# Mutations in a nanobody against the co-chaperone DjlA N-terminal domain-containing protein

The target, a bacterial co-chaperone DjlA N-terminal domain-containing protein: MADWKKVAKAALLSDGRIDTKEVEILKEYIFADGKVDKSELDFLAELKHGSTGSVRAFSELFLEAVKSHMLADGSISDTETKWLRKAIFADQTVDADEIALLKALKAGAKSTSPEFDALYAECVKE

The starting nanobody, numbered sequentially along the chain: QVQLQESGGGLVQPGGSLRLSCAASGTRRRPLVMGWYRQAPGKERELVASILVEIFQAYAESVEGRFTISRDNVKNTLYLQMNSLKPEDTAMYYCRDEFTESWGQGTQVTVSS

The predicted pose of the binder on its target:
């Protein structure tokens, strides 16, 4: 057994799904003080990448955590945009939930970086 | 900064039981992933059990079925219930907050025949 993260991921993904009750408990821990820190976000991204895509309640939790973290300081930086590209927008397809996320980030931020504006224009076409 | 303090170690005969506790303080955020580790003399520190929130647990093969990890989110306390103890379980036991990588000071468990 090499690493607690590998053990935790394997246990969490052993049946390919996390049930709704389990997602609610995760949400309680992650949003306990109204903020999502970077290490929690990275952990959730790692779980998302390891799943087979069958966990809708988890996907909703993940996108809500991304939104909460990115909007916490009122601006969306180039660094945060690079993270978004790698964690969410790396594959060839952009689904409706991901477009909704970009729209929510643009609407909720006081300012956005040029890198974010470029990402937004790439994904949200008229 | 999270601070962790273990307790509940001691001397016990083979086949006995102990319950270790780890109190977490120094932060308003409850740790997402916690673990129990142990280190016997001359050995590397090894993972014994881990818990994600209150719902997912994993165990080293050597302790599965005998040890139970749990936590109480109201008290912000991590537990390790150790049953059917063997001399091989003799070690210093540490709790860890896996995200901050913070360690406790350790509590000694000694199982003597």
């Amino acid at each position: 057994m090499a690493d607690w993260k590998k053990v935790a991921k394997a246990a969490l993904l052993s049946d390919g799904r996390i049930d709704t009750k389990e997602v609610e408990i995760l949400k309680e821990y992650i949003f306990a003080d109204g903020k999502v820190d970077k290490s929690e976000l990275d952990f959730l991204a790692e779980l998302k990448h390891g799943s087979t895509g069958s966990v809708r309640a988890f996907s909703e939790l993940f996108l809500e955590a991304v939104k909460s973290h990115m909007l916490a300081d009122g601006s969306i930086s180039d660094t945060e945009t690079k993270w978004l590209r790698k964690a969410i927008f790396a594959d060839q397809t952009v689904d409706a939930d991901e477009i909704a996320l970009l729209k929510a980030l643009k609407a909720g931020a006081k300012s956005t970086s040029p890198e974010f504006d470029a990402l937004y224009a790439e994904c949200v076409k008229e | 900064q999270v601070q962790l303090q273990e307790s509940g170690g001691g001397l016990v005969q083979p086949g006995g039981s102990l319950r270790l506790s780890c109190a977490a303080s120094g932060t308003r955020r409850r740790p997402l992933v916690m673990g129990w580790y142990r280190q016997a003399p001359g050995k590397e520190r090894e993972l014994v059990a881990s818990i994600l929130v209150e719902i997912f647990q994993a165990y080293a093969e050597s302790v599965e079925g005998r040890f139970t990890i749990s936590r109480d989110n109201v008290k912000n306390t991590l537990y390790l219930q150790m049953n059917s103890l063997k001399p091989e379980d003799t070690a210093m036991y540490y709790c860890r907050d896996e995200f901050t990588e913070s360690w406790g000071q350790g509590t000694q468990v000694t199982v003597s025949s």

All structures and binding outcomes described here were predicted by computation, and none came from an assay.

## F99P

Predicted affinity for the target fell after the mutation F99P in the binder's CDR3. The phenylalanine had rested against target W4, S39, E40 and F43, whereas the proline design could not be placed reliably on the target. Proline offers little surface, restricts the backbone and lacks an amide hydrogen, and any of these could have unsettled the loop. The starting nanobody was kept.

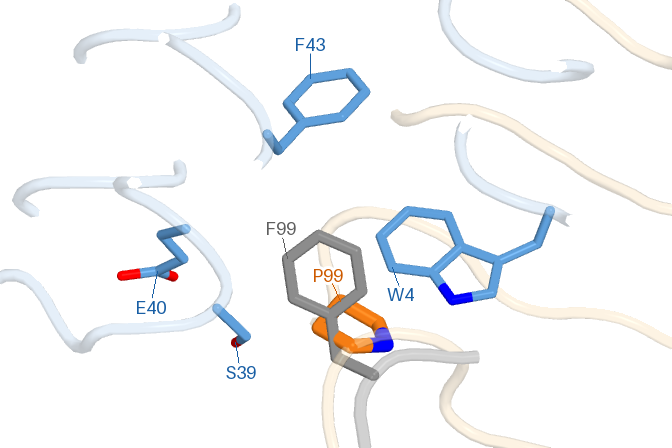
The F99P site with target W4, S39, E40 and F43, showing the old side chain in gray, the new one in orange and the target's residues in blue. Only one of the repeated predictions is pictured each time, with dashes for its possible hydrogen bonds; the description keeps to bonds found in a majority of the models.

## E54I

Compared with the best design so far, the binder carrying E54I in CDR2 showed a loss of predicted affinity. The glutamate had formed a hydrogen bond with target Y29, which an isoleucine side chain cannot do. No dependable complex emerged, plausibly because the tyrosine had lost its polar partner, and E54 was retained.

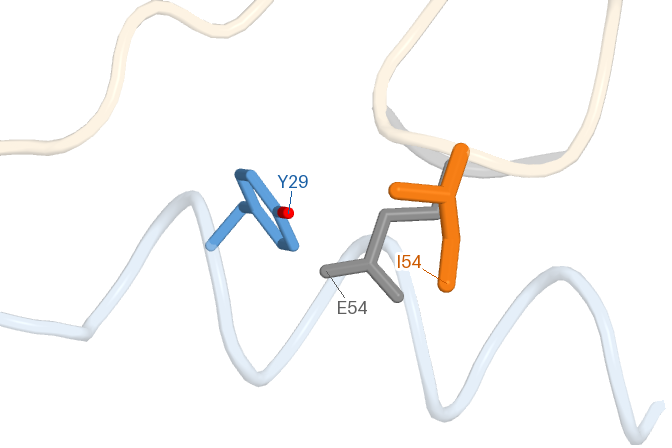
The E54I site beside target Y29.

## R29Y, I55H and A58V

Following R29Y, I55H and A58V, the target was expected to be bound less well than by the best design so far. Binder R29, in CDR1, had made salt bridges with target D33, D37 and E40 and hydrogen bonds to the backbone of I30 and K35. In CDR2, I55 had lain against target E22 and I25, and A58 against V7.

The new binding geometry was uncertain. Placing a neutral tyrosine at an acidic site was a likely cost, but the more polar histidine or the bulkier valine could also have contributed. All three mutations were dropped.

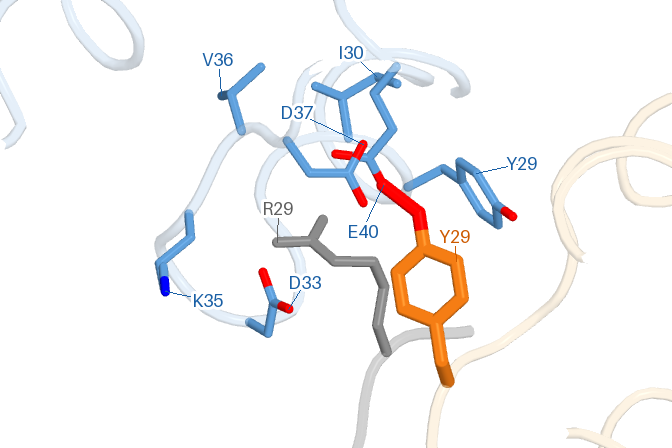
The R29Y site and the surrounding target residues, including I30, D33, K35, D37 and E40.

## R28F, V33A and V53I

As a result of R28F, V33A and V53I, computed affinity was lost. In the binder's CDR1, R28 had made no consistent contact, while V33 had touched target W4. In CDR2, V53 had fitted against target I25, L26 and Y29.

The modelling did not settle on a complex. Alanine may have left a gap beside the tryptophan, or isoleucine may have crowded the target helix, but the effects could not be separated. The set was discarded.

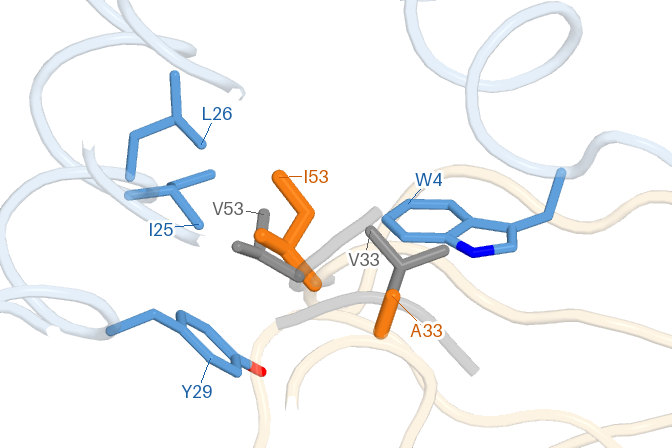
The V53I and V33A sites with target W4, I25, L26 and Y29.

## V33S, E54F and E98W

In predicted binding, the design with V33S, E54F and E98W underperformed the best design so far. Binder V33 and the CDR3 residue E98 had both leaned on target W4, with E98 also hydrogen-bonded to it, and E54 had bonded to target Y29.

These mutations replaced both carboxylates with large rings and made a small hydrophobic contact polar. No credible arrangement was found, which suggested that added aromatic surface did not make up for what was removed. None was carried forward.

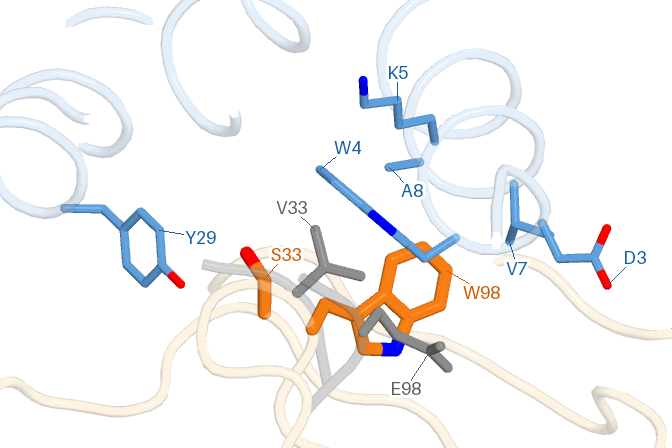
The E98W and V33S sites among target residues including D3, W4, K5 and Y29.

## R29H, V33L and R96V

Set against the best design so far, the design with R29H, V33L and R96V was a weaker predicted binder. Binder R29 had engaged the target's acidic cluster and V33 had contacted target W4, which R96 in CDR3 had only grazed.

Histidine is shorter than arginine and mostly uncharged at neutral pH, so it was probably a poor partner for the cluster. However, the complex was too ill-defined to exclude effects of the larger leucine or the loss of R96. The starting sequence remained in place.

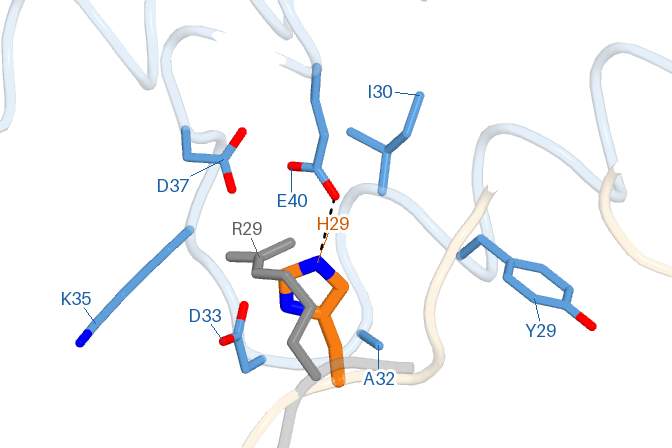
The R29H site facing target residues including I30, D33, K35, D37 and E40.

## E98K

Modelled affinity was reduced after E98K. The binder's glutamate had both touched target W4 and formed a hydrogen bond with it, whereas the lysine design had no well-defined position on the target. Lysine cannot accept a hydrogen bond from an indole, and the reversed charge may also have been unfavorable near target K5. The mutation was rejected.

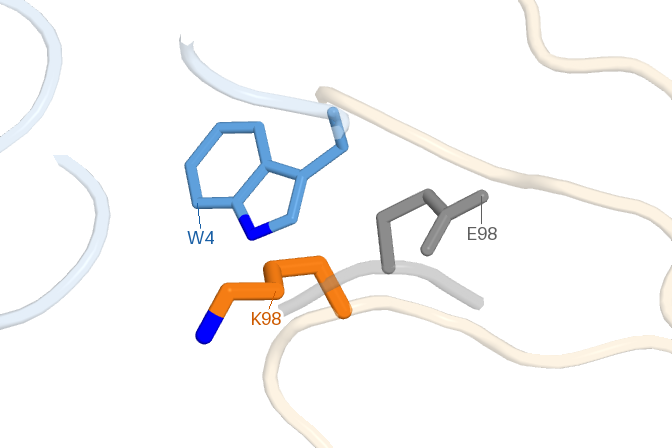
The E98K site beside target W4.

## F56A

Relative to the best design so far, the binder carrying F56A in CDR2 showed a gain in predicted affinity. The phenylalanine had pressed on target L12 and E22, while the alanine sat against A11. Elsewhere, binder I55 reached target L26, and the framework residue L47 reached target D3.

Removing the ring may have let CDR2 settle more comfortably against the helices, so a large side chain in contact with the target had not necessarily been an asset. F56A was carried forward.

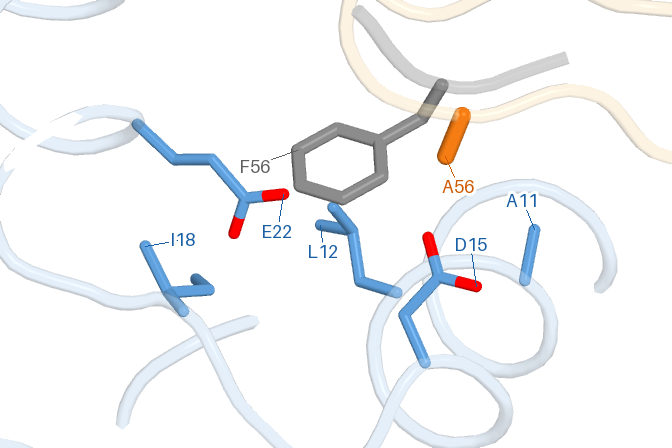
The F56A site with target A11, L12, D15, I18 and E22.

## V53P

With V53P, the target was predicted to be bound worse than by the best design so far. The binder's valine had contacted target I25 and Y29, but proline kept only Y29, and the nanobody shifted.

Binder L32 gained a contact with target L26 and E54 with I25, yet E54 also came close to the like-charged target E28. Binder R29 lost its salt bridge to D33 and its bond to the K35 backbone, and L47 left target D3. Proline's backbone constraint may thus have disturbed interactions well beyond its own site. It was not adopted.

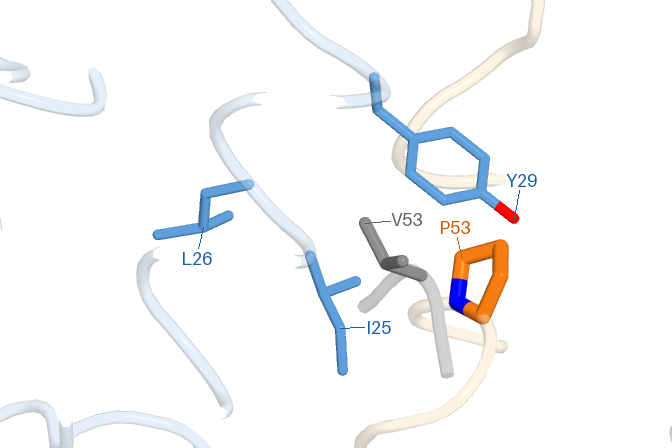
The V53P site with target I25, L26 and Y29.

## L32K, V33I and F99S

A great deal of predicted affinity was lost as a result of L32K, V33I and F99S. Binder L32, in CDR1, had occupied a hydrophobic patch formed by target Y29, I30 and F43. Binder V33 had met target W4, and F99 had covered W4, S39, E40 and F43.

No trustworthy complex was obtained. Putting a charge into the patch while removing the neighboring phenyl ring could have dismantled much of the nonpolar interface, although the share of each mutation was unknown. All were set aside.

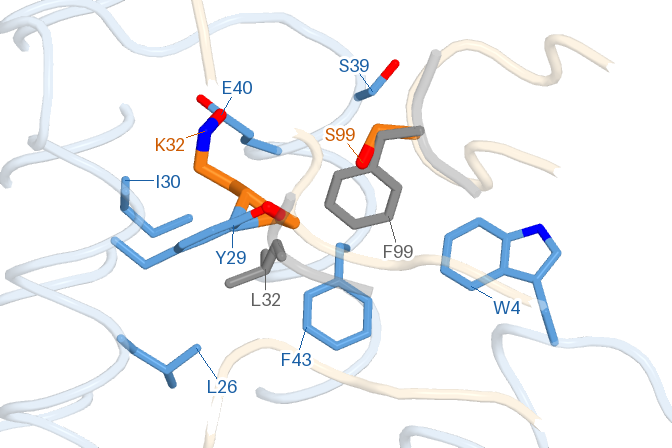
The L32K and F99S sites with target residues including W4, Y29, I30, E40 and F43.

## V33I, L52M and V53I

The computed binding of the design with V33I, L52M and V53I fell short of the best design so far. Binder V33 had adjoined target W4, L52 in CDR2 had met F43, and V53 had met I25 and Y29.

Each replacement preserved hydrophobic character, yet the binder's placement became unreliable. Shape may therefore have mattered, with little room for longer side chains at one or more of these sites. The F56A design stayed the best so far.

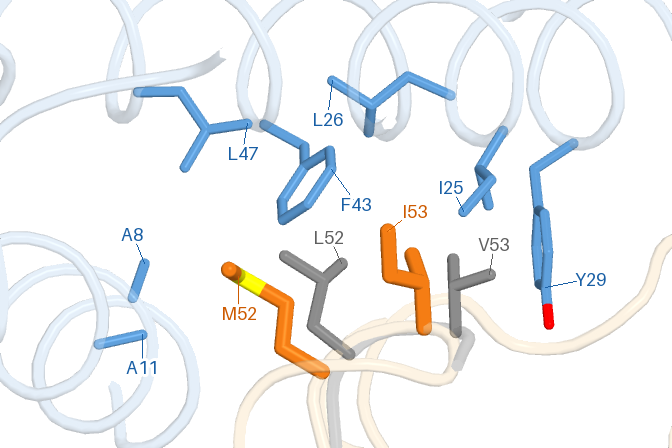
The L52M and V53I sites among target residues including A8, A11, I25, Y29 and F43.

## V53A

The V53A design, set against the best design so far, was a stronger predicted binder. Alanine gave up the valine's contact with target I25 but kept Y29, and the neighboring binder E54 now lay against that tyrosine too.

Proline had also kept only Y29, but had displaced the binder. The benefit therefore seemed to come from a small side chain on an unconstrained backbone, a reading consistent with the setbacks of both designs containing V53I. V53A was kept alongside F56A.

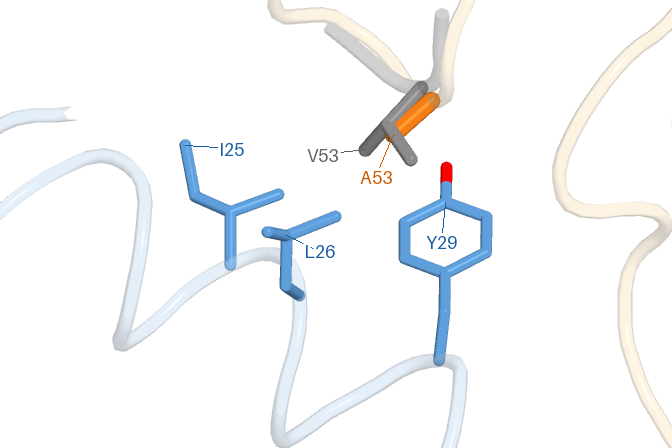
The V53A site with target I25, L26 and Y29.

## P31T

Predicted affinity declined after P31T in CDR1. Proline and threonine alike only brushed target Y29, so direct contacts did not explain the result. Although binder L52 gained a contact with target L12, binder R29 lost its hydrogen bond to the I30 backbone, L32 lost its contact with I30, and L47 parted from target D3. The proline may have held CDR1 in a shape that positioned its neighbors, and it was retained.

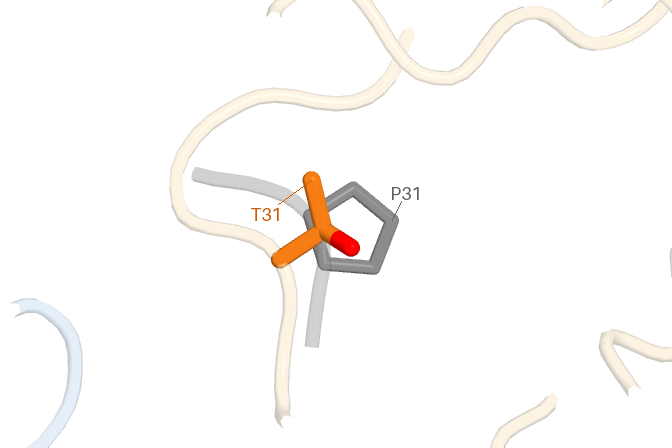
The P31T site, with no target residue close enough to be drawn.

## F99S

In comparison with the best design so far, the binder carrying F99S showed lower modelled affinity. Serine touched target E40 and hydrogen-bonded to it, but gave up the ring's contacts with W4, S39 and F43. Binder L32 gained a contact with E40 and the backbone of E98 bonded to target S39, while R29 lost its bond to the I30 backbone.

In this setting, the new interactions apparently did not repay the lost ones. The mutation was dropped.

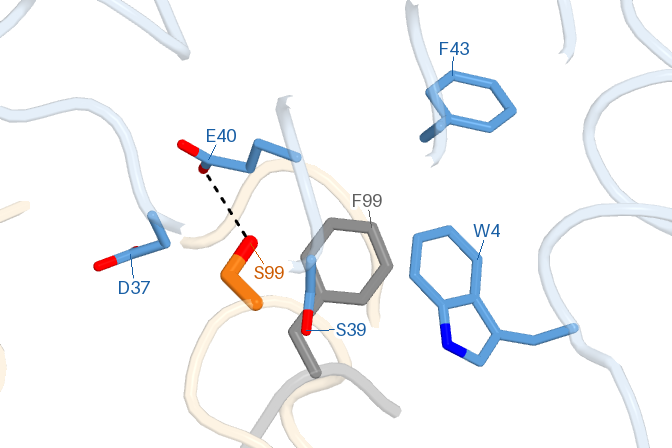
The F99S site with target W4, D37, S39, E40 and F43.

## R29K

Following R29K, the target was expected to be bound better than by the best design so far. The binder's lysine preserved the hydrogen bonds to the backbone of target I30 and K35 and the salt bridges with D33 and E40. It gave up the bridge to D37 and added a contact with target A32.

Unlike tyrosine and histidine, lysine kept a full positive charge, and its compact ammonium group may have fitted the loop better than the broad guanidinium of arginine. R29K joined V53A and F56A.

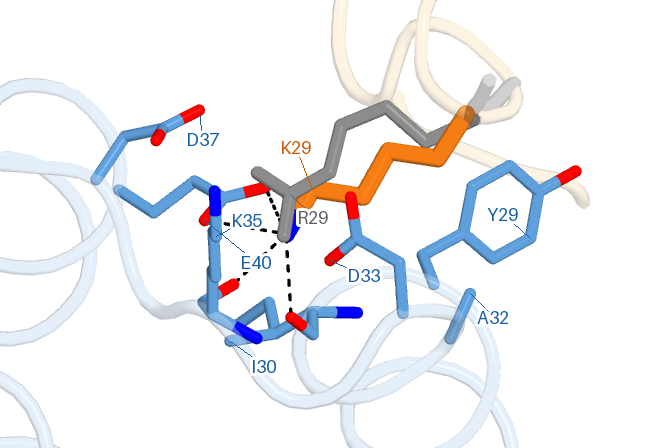
The R29K site with target residues including I30, A32, D33, K35, D37 and E40.

## S50L, I51V and F99N

As a result of S50L, I51V and F99N, predicted affinity was gained. In the binder's CDR2, S50 had touched target V7, whereas leucine reached W4 and A8. Binder I51 had only skimmed V7, and valine made no lasting contact. Asparagine at 99 exchanged the ring's packing for side-chain and backbone hydrogen bonds to target S39.

Binder Y37 gained a contact with target M1. Binder L47 moved from target D3 to V7, L52 moved from V7 to L12, and A56 lost a contact with A10. Leucine may have supplied the cover for W4 that was missing with F99S, but no mutation was tested alone. All three were kept.

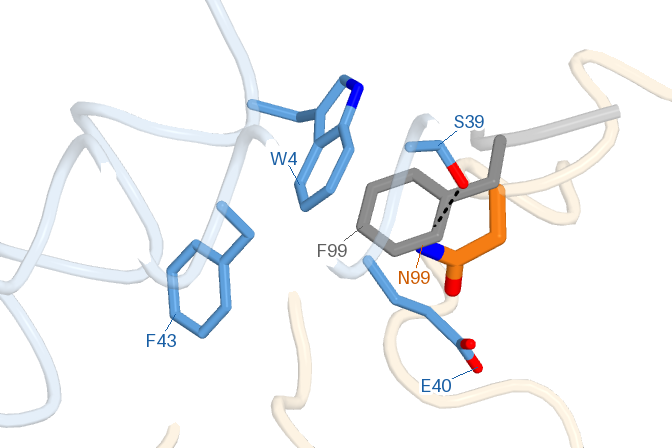
The F99N site with target W4, S39, E40 and F43.

## The final design

The best design overall carried R29K, S50L, I51V, V53A, F56A and F99N. It was predicted to bind far better than the starting nanobody, with a confidently modelled interface.

Its sequence: QVQLQESGGGLVQPGGSLRLSCAASGTRKRPLVMGWYRQAPGKERELVALVLAEIAQAYAESVEGRFTISRDNVKNTLYLQMNSLKPEDTAMYYCRDENTESWGQGTQVTVSS

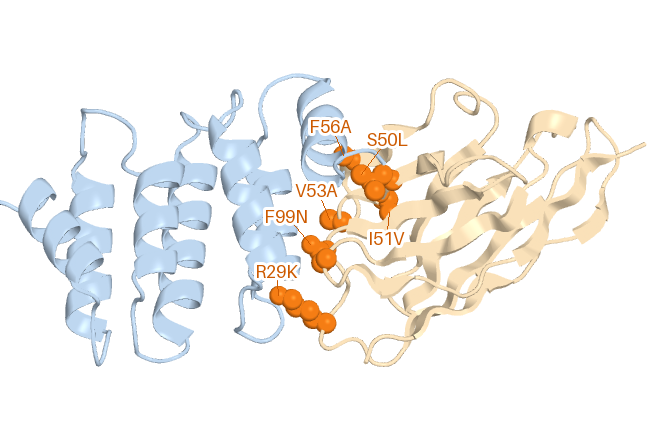
The whole final complex, with the target in pale blue, the binder in pale orange and the side chains that differ from the start as orange spheres.

## What the predictions favored

At the target's acidic loop, the predictions favored a flexible cation at binder position 29, with lysine preferred to arginine. In the final complex, K29 paired with target E40 and bonded to the loop backbone, while binder R28 formed salt bridges with D33 and D37.

On the helices, they favored aliphatic side chains of well-matched size. Binder L32, L52 and I55 together covered the surface formed by target L12, I25, L26, Y29, I30 and F43, while V33 and L50 met W4. Alanine was preferred at binder positions 53 and 56, proline at 31, and glutamate at 54 and 98, beside target Y29 and W4 respectively. Asparagine at 99, bonded to target S39, was supported only in company with L50 and V51.

The predictions argued against proline at binder positions 53 or 99, serine alone at 99, threonine at 31, isoleucine at 54 and lysine at 98. Less directly, since these came only in combinations, they also discouraged a charge at 32, an aromatic ring at 29, added bulk at 53 and the replacement of V33.